We began with a nanobody whose placement on its target, a HIT family protein from the Terrabacteria group, was unsettled: it could not be positioned with any confidence. All the structures and outcomes here were computed predictions, and none was tested by experiment.

The target sequence: MNDCIFCKIIKGDIPSYTVYENDDVKAFLDTNPNADGHVLVVPKTHYENLFDTPDEMLTKMIDTIKTEIYPLLKEKLHVDGLTICQNNFHGQEVKHFHIHLIPRYKQDAFKCTFDESQVHPVADTYEKLKD

The starting nanobody: QVQLVESGGGLVQPGGSLRLSCAASGFSITNFYLTWVRQAPGKGPEWIADILGDEPRIRDDSTKGRFTISRDNAKNTLYLQMTSLKPEDTALYYCTALPLFGGLFEPLKDYRGPGTQVTVSS

Predicted structure:
Amino acid sequence: MNDCIFCKIIKGDIPSYTVYENDDVKAFLDTNPNADGHVLVVPKTHYENLFDTPDEMLTKMIDTIKTEIYPLLKEKLHVDGLTICQNNFHGQEVKHFHIHLIPRYKQDAFKCTFDESQVHPVADTYEKLKD
Amino acid sequence: QVQLVESGGGLVQPGGSLRLSCAASGFSITNFYLTWVRQAPGKGPEWIADILGDEPRIRDDSTKGRFTISRDNAKNTLYLQMTSLKPEDTALYYCTALPLFGGLFEPLKDYRGPGTQVTVSS
């Protein structure tokens, strides 16, 4: 039984605001956008995260972003920039690999908030990594 | 408080009509994927209809032509217009709201109402 919401969107069981689609990739608008033109780019094959996704598929997705989706955003929405994010494991709400394309506009604001008390001196972290 | 609350159910004779409402509070329904689901005693849930934007769909063949889903973003409310009601339509009707997105920095939140009873009998 397939409970993945993105798989349902790909099959057409759930509608979407699709902006681009080919045999391997579907791109649709995020319905809780961080900016106008916030797009989710997904492989049509279900992979859970970056580390489960074959390199060949990653190449197809990046090519699609570069040649099809970003040019569309630039032409139609006149975007000034593009922030690309991808979450894995904690922070990944849908367990179907997806890349966020977040248009940037001059005068926009982009902020992350984090708990600085959980961040330790860089040298301490480095010592853990080099052993 | 964030919630969905259904209303408009009740007892109705066969052939009658009802309009169910699903009012949202604490969030805007504008961008949500919205559904109506019904569940009769002893049966599994049946997905009746859904809507994204202005694109309604009737998902259940037995209600096609008799039920219409619609939304009013200004009133933050989802509707199900039911006509030509039959005893087989007797069920608890509830709405759901699901955001169709990846959730960049905040947890996803879907919503479901407690339901309103529709009883169709002579």
């Amino acid at each position: 039984m397939n409970d993945c919401i993105f798989c349902k969107i790909i099959k057409g069981d759930i509608p979407s605001y699709t902006v681009y689609e080919n045999d391997d990739v579907k791109a649709f608008l995020d319905t809780n956008p961080n900016a106008d033109g916030h797009v989710l780019v997904v492989p049509k094959t279900h992979y859970e995260n970056l580390f489960d996704t074959p390199d060949e598929m990653l190449t197809k997705m990046i090519d699609t972003i570069k040649t099809e989706i970003y040019p569309l955003l630039k032409e139609k929405l006149h975007v000034d920039g593009l922030t690309i994010c991808q979450n894995n494991f904690h922070g990944q709400e849908v367990k179907h690999f997806h890349i966020h394309l977040i248009p940037r506009y001059k005068q926009d604001a982009f902020k992350c908030t984090f708990d600085e008390s959980q961040v330790h001196p860089v040298a301490d972290t480095y010592e853990k990594l080099k052993d | 408080q964030v919630q969905l609350v259904e209303s408009g159910g009740g007892l109705v004779q066969p052939g009658g009509s009802l309009r169910l409402s699903c009012a949202a509070s604490g969030f805007s329904i504008t961008n949500f994927y919205l559904t109506w689901v019904r569940q009769a005693p002893g049966k599994g849930p049946e997905w009746i209809a859904d809507i994204l934007g202005d694109e309604p769909r009737i998902r259940d063949d037995s209600t096609k032509g008799r039920f219409t889903i619609s939304r009013d973003n200004a009133k933050n409310t989802l509707y199900l217009q039911m006509t030509s009601l039959k005893p087989e339509d007797t069920a608890l009707y509830y709405c759901t709201a699901l955001p169709l997105f990846g959730g960049l920095f905040e947890p996803l939140k879907d919503y479901r109402g407690p339901g309103t009873q529709v009883t169709v009998s002579s």

Residues were numbered sequentially along each chain, with no antibody numbering scheme. Every step mutated the best nanobody so far, which I will call the incumbent.

The first step was R to Q at position 57, in CDR2, and the predicted outcome for engagement of the target was a loss. A long, positively charged side chain became shorter and neutral. Neither version had a reliable placement, so contacts could not explain the result. We kept the starting design.

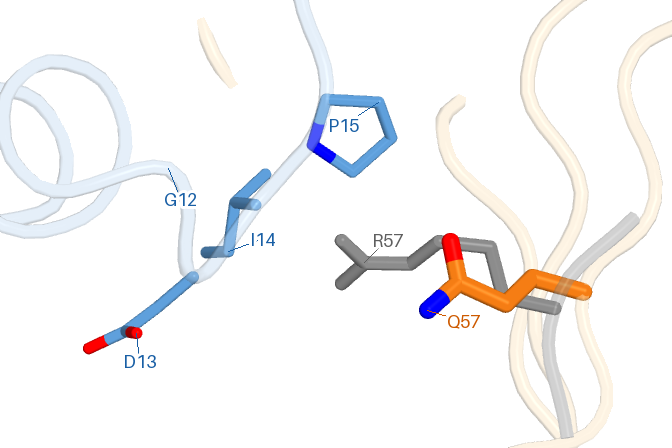
R to Q at position 57 near target G12, D13, I14 and P15, with the old side chain gray, the new one orange and the target's residues blue. Dashes in these pictures mark polar contacts in a single prediction; only those that persist from model to model count as bonds in the text.

Next came L to F at position 104, in CDR3. Where this mutation was made, modelled affinity slipped. An aromatic ring may have been harder to accommodate than leucine, but with the complex still uncertain, that was only a guess. Leucine stayed.

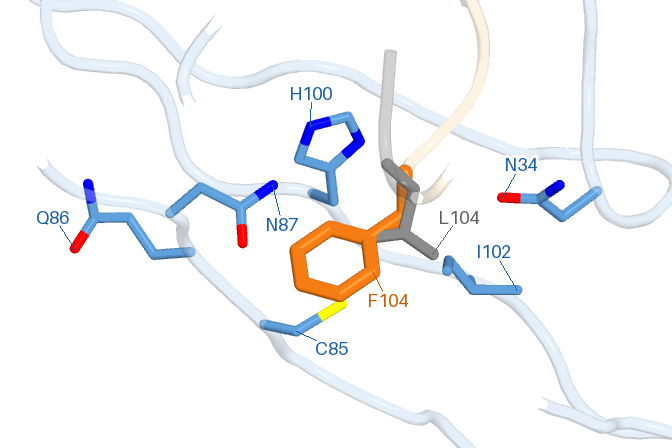
L to F at position 104, with target N34, C85, N87, H100 and I102.

Step three, P to G at position 107 in CDR3, was predicted to give a probably worse binder. Glycine would have loosened a backbone that proline constrained, though we had no dependable contacts to consult. The proline was retained.

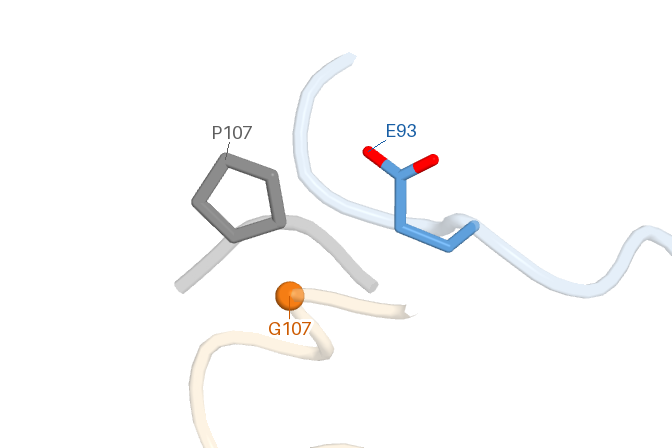
P to G at position 107, with target E93.

Step four paired N to G at position 31, in CDR1, with L to Q at position 104. Computed affinity decreased relative to the incumbent. One mutation removed a side chain and the other made a hydrophobic one polar. The placement remained unclear, neither could be blamed alone, and both were dropped.

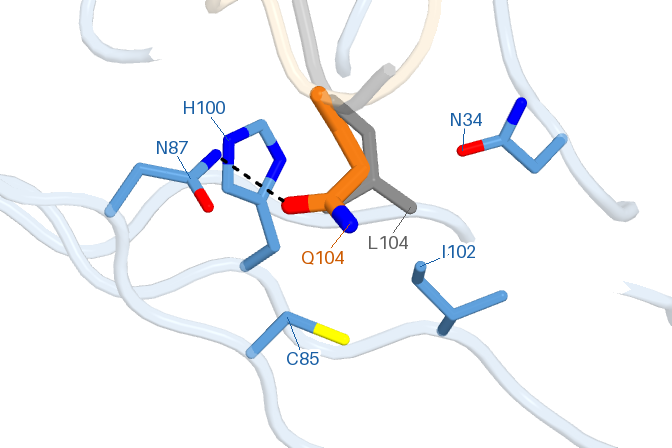
L to Q at position 104, with target N34, C85, N87, H100 and I102.

Step five combined Y to I at position 33, in CDR1, with F to E at position 101, in CDR3. With the incumbent as baseline, the pair lowered predicted affinity. Two aromatic rings went and a negative charge arrived, again without a trustworthy interface to interpret. The starting design stood.

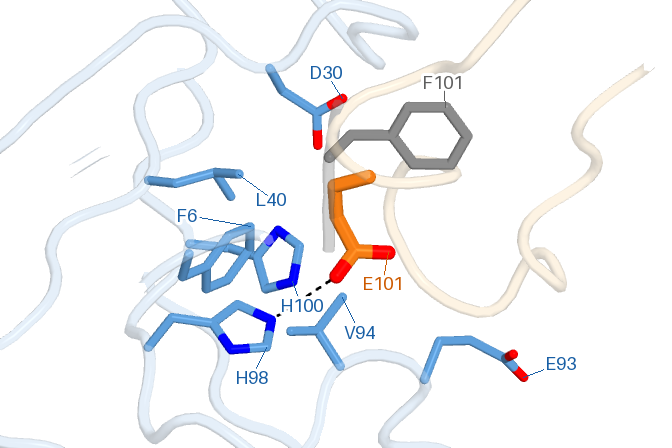
F to E at position 101, with target F6, D30, L40, E93 and H100.

Step six made two CDR3 mutations, P to G at position 99 and G to S at position 103. The binding prediction was a gain, and this became the incumbent. The nanobody now had a credible placement, though its G99 only grazed target I5 and T31, and its S103 only brushed target G91, E93 and H100. Such light contact suggested an effect on loop shape, which I could not assign to either mutation alone.

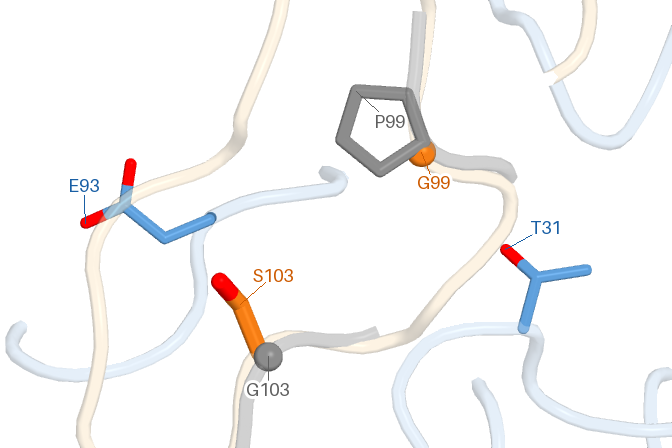
P to G at position 99 and G to S at position 103, with target T31 and E93.

For L to M at position 52, in CDR2, the expected outcome was essentially no change in engagement. Leucine had rested against target P15, S16 and Y17, and methionine still reached P15 and Y17. Either hydrophobic chain apparently covered this patch adequately. We stayed with leucine.

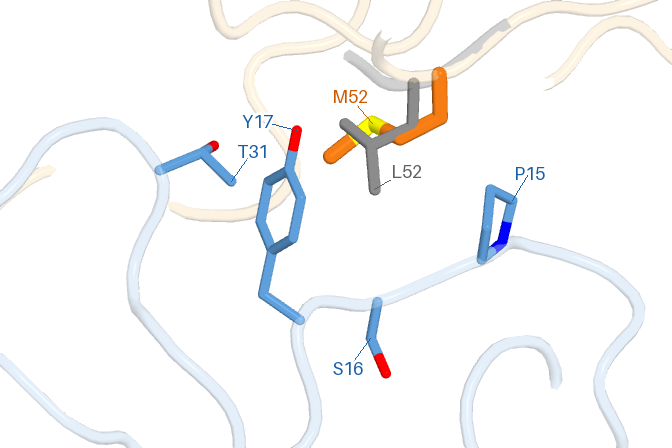
L to M at position 52, with target P15, S16, Y17 and T31.

Where G to L at position 99 and L to M at position 108 were made together, predicted affinity was roughly preserved. The binder's L99 packed against target T31 and N32, and its M108 against I5, where the old residues had made only glancing contacts. Its F101 also gained target F6, I9 and F28. However, binder L100 lost its packing with target I9 and its backbone hydrogen bonds to T31. Gains and losses plausibly cancelled, and the incumbent stayed.

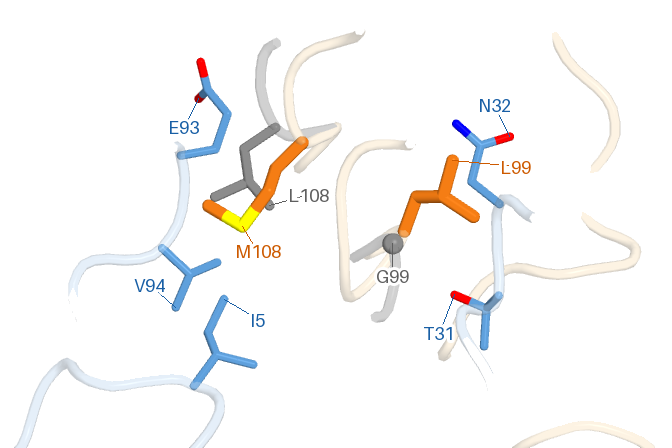
G to L at position 99 and L to M at position 108, with target I5, T31, N32, E93 and V94.

Step nine was F to G at position 101, and the prediction was a much better binder. The ring had pressed against target D30 and N32, whereas glycine merely skimmed those residues, T31 and L40. The backbone hydrogen bond to target D30 passed from binder G102 to S103, which also gained packing against target N32 and a hydrogen bond to N34. My reading was that removing a bulky, oily ring from polar neighbours let the loop settle. G101 was carried forward.

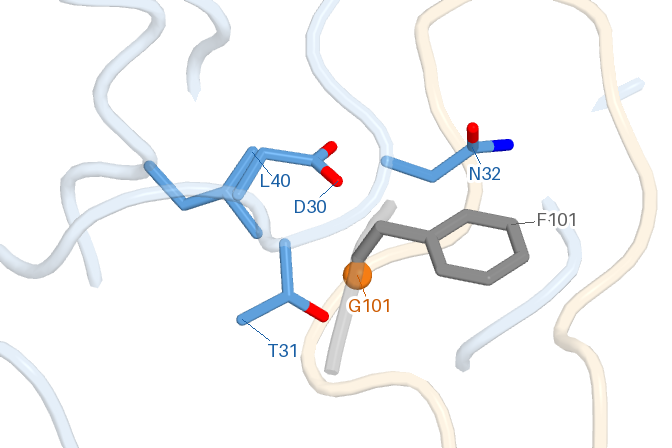
F to G at position 101, with target D30, T31, N32 and L40.

Following N to W at position 31 and R to K at position 57, modelled affinity fell far below the incumbent's. Asparagine had packed against target T31 and hydrogen bonded to its backbone; tryptophan offered only a bond from its own backbone. Arginine had bonded to the backbone of target G12 and D13 and lain against P15, while lysine held no lasting contact, so positive charge alone seemed insufficient. Binder L104 also lost target F110. Either mutation could have driven the drop, and neither was kept.

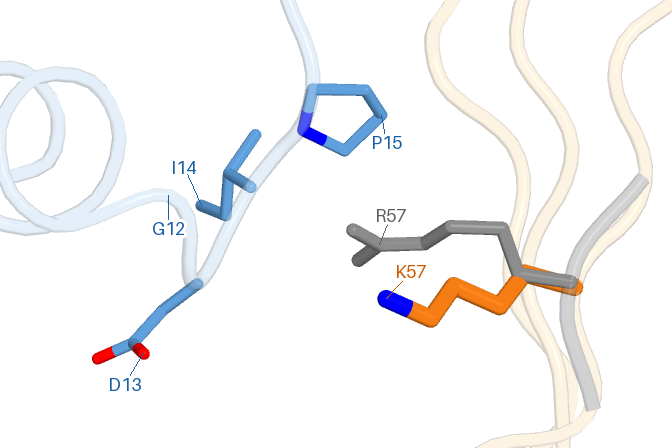
R to K at position 57, with target G12, D13, I14 and P15.

Against the same incumbent, G to F at position 102 sharply lowered predicted affinity. Glycine had scarcely met target D30 and N32. Phenylalanine packed against target F6, E93, V94, H98 and H100, and its backbone bonded to D30. Those added contacts did not explain the loss; perhaps the loop needed glycine's small size or backbone freedom. Glycine remained.

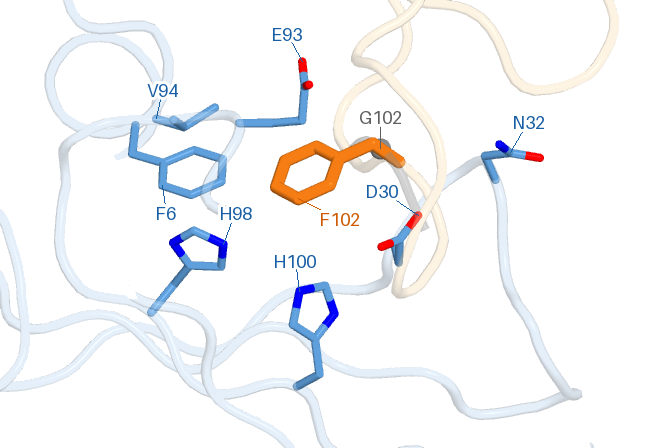
G to F at position 102, with target F6, D30, E93, V94, H98 and H100.

For L to I at position 100, the computed binding call was a loss. Leucine had packed against target I5, I9, I14 and T31. Isoleucine kept I9, T31 and the backbone hydrogen bonds, but exchanged I5 and I14 for F28, while binder L98 lost target I5. Branching closer to the backbone probably suited this hydrophobic surface less well, and we kept leucine.

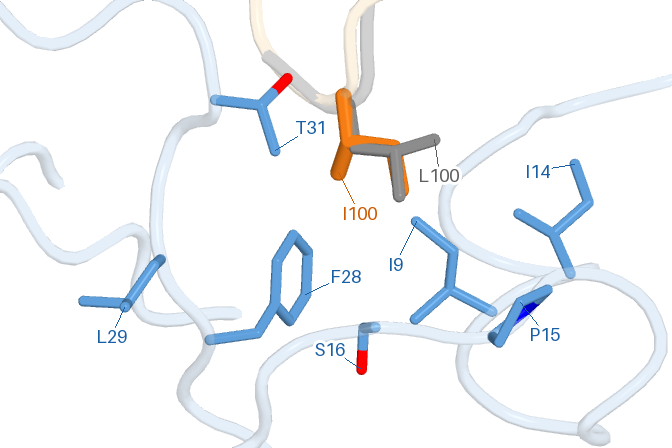
L to I at position 100, with target I9, I14, F28 and T31.

The predicted outcome of G to L at position 53, in CDR2, was a large loss of engagement. Glycine's backbone had hydrogen bonded to target Y17, and leucine replaced that bond with packing. Farther away, binder S103 lost its bond to the backbone of target N32. A side chain here may have nudged the nanobody out of position. The mutation was discarded.

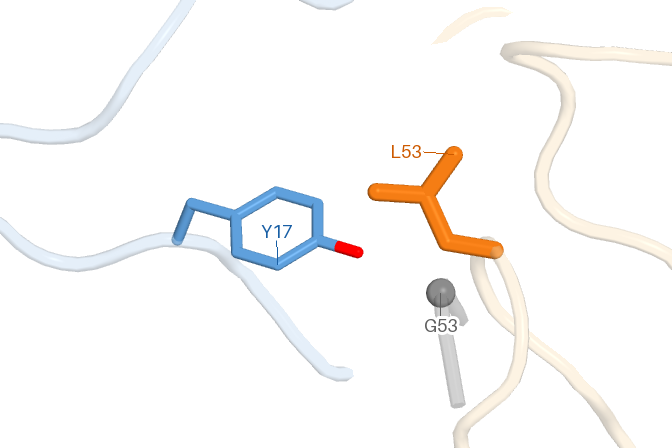
G to L at position 53, with target Y17.

Where S to G at position 103 was made with D to E at position 110, expected affinity held about level. Serine's hydrogen bond to target N34 disappeared, but glycine kept the backbone bond to D30, and both it and binder G102 bonded to target N32 through their backbones, perhaps compensating. Neither acidic residue at position 110 touched the target consistently. The incumbent was unchanged.

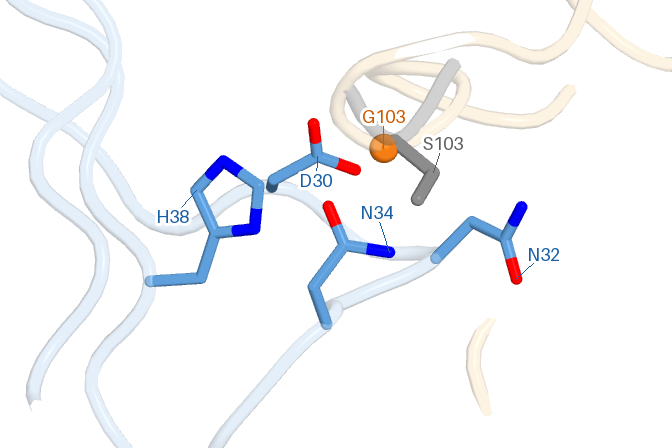
S to G at position 103, with target D30, N32, N34 and H38.

Step fifteen joined G to H at position 101 with L to Q at position 104, and the prediction pointed to a worse binder. Leucine had nestled against target C85, H100, I102 and F110, with backbone bonds to N34 and N87. Glutamine kept only the H100 contact. Histidine packed against target N32, while binder S103 lost its hold on D30 and N32, despite gaining E93. Added bulk at 101 and polarity at 104 were both plausible causes, and neither mutation was adopted.

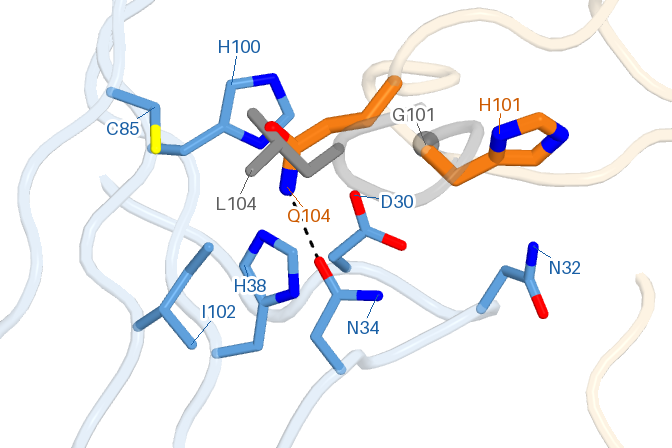
G to H at position 101 and L to Q at position 104, with target D30, N32, N34, C85, H100 and I102.

Following E to G at position 106, predicted affinity increased over the incumbent's. Glutamate had lightly touched target N32 and E93, and glycine just grazed E93. Binder L98 lost target I5, and S103 lost its bond to target N34, so contacts did not account for the gain. Removing a negative charge near E93, or freeing the loop, might have helped. We kept this mutation.

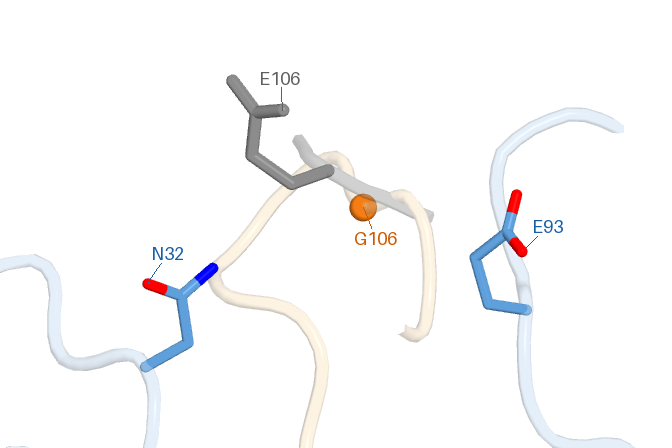
E to G at position 106, with target N32 and E93.

That gave the best design overall, carrying G99, G101, S103 and G106. It ranked far above the start, with a confidently predicted interface.

Its sequence: QVQLVESGGGLVQPGGSLRLSCAASGFSITNFYLTWVRQAPGKGPEWIADILGDEPRIRDDSTKGRFTISRDNAKNTLYLQMTSLKPEDTALYYCTALGLGGSLFGPLKDYRGPGTQVTVSS

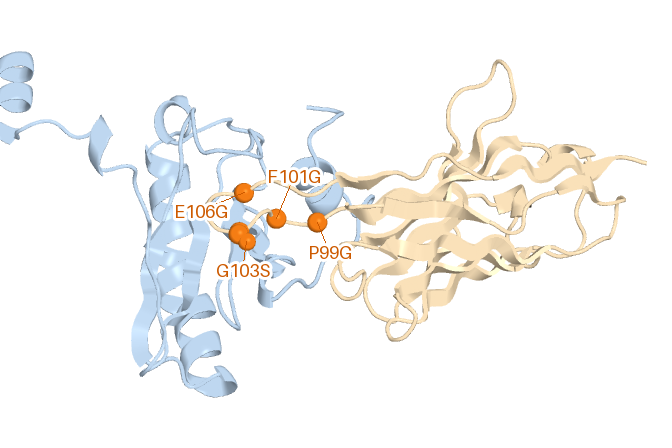
The whole final complex, with the target pale blue, the binder pale orange and the side chains that differ from the start as orange spheres.

So what did this target want? In CDR3, the predictions favored leucine at 100, against target I9, I14 and T31, and leucine at 104, against target C85, H100 and I102. Both also made backbone hydrogen bonds. Binder S103 bonded to target D30 and N32, though glycine seemed workable there, while binder F105 covered target C112 and L108 met target I5 and V94.

In the other loops, the favored design placed N31 against target T31 and Y33 against target I14 and P15. It had a hydrophobic chain at 52, glycine at 53 beside target Y17, and arginines at 57 and 59 reaching the target backbone around D13.

Around those anchors, the predictions favored glycine at binder positions 101, 102 and 106. They argued against bulk at 53, 101 and 102, glutamate at 106, and replacing R57, L100, L104 or P107, even where the substitution looked conservative.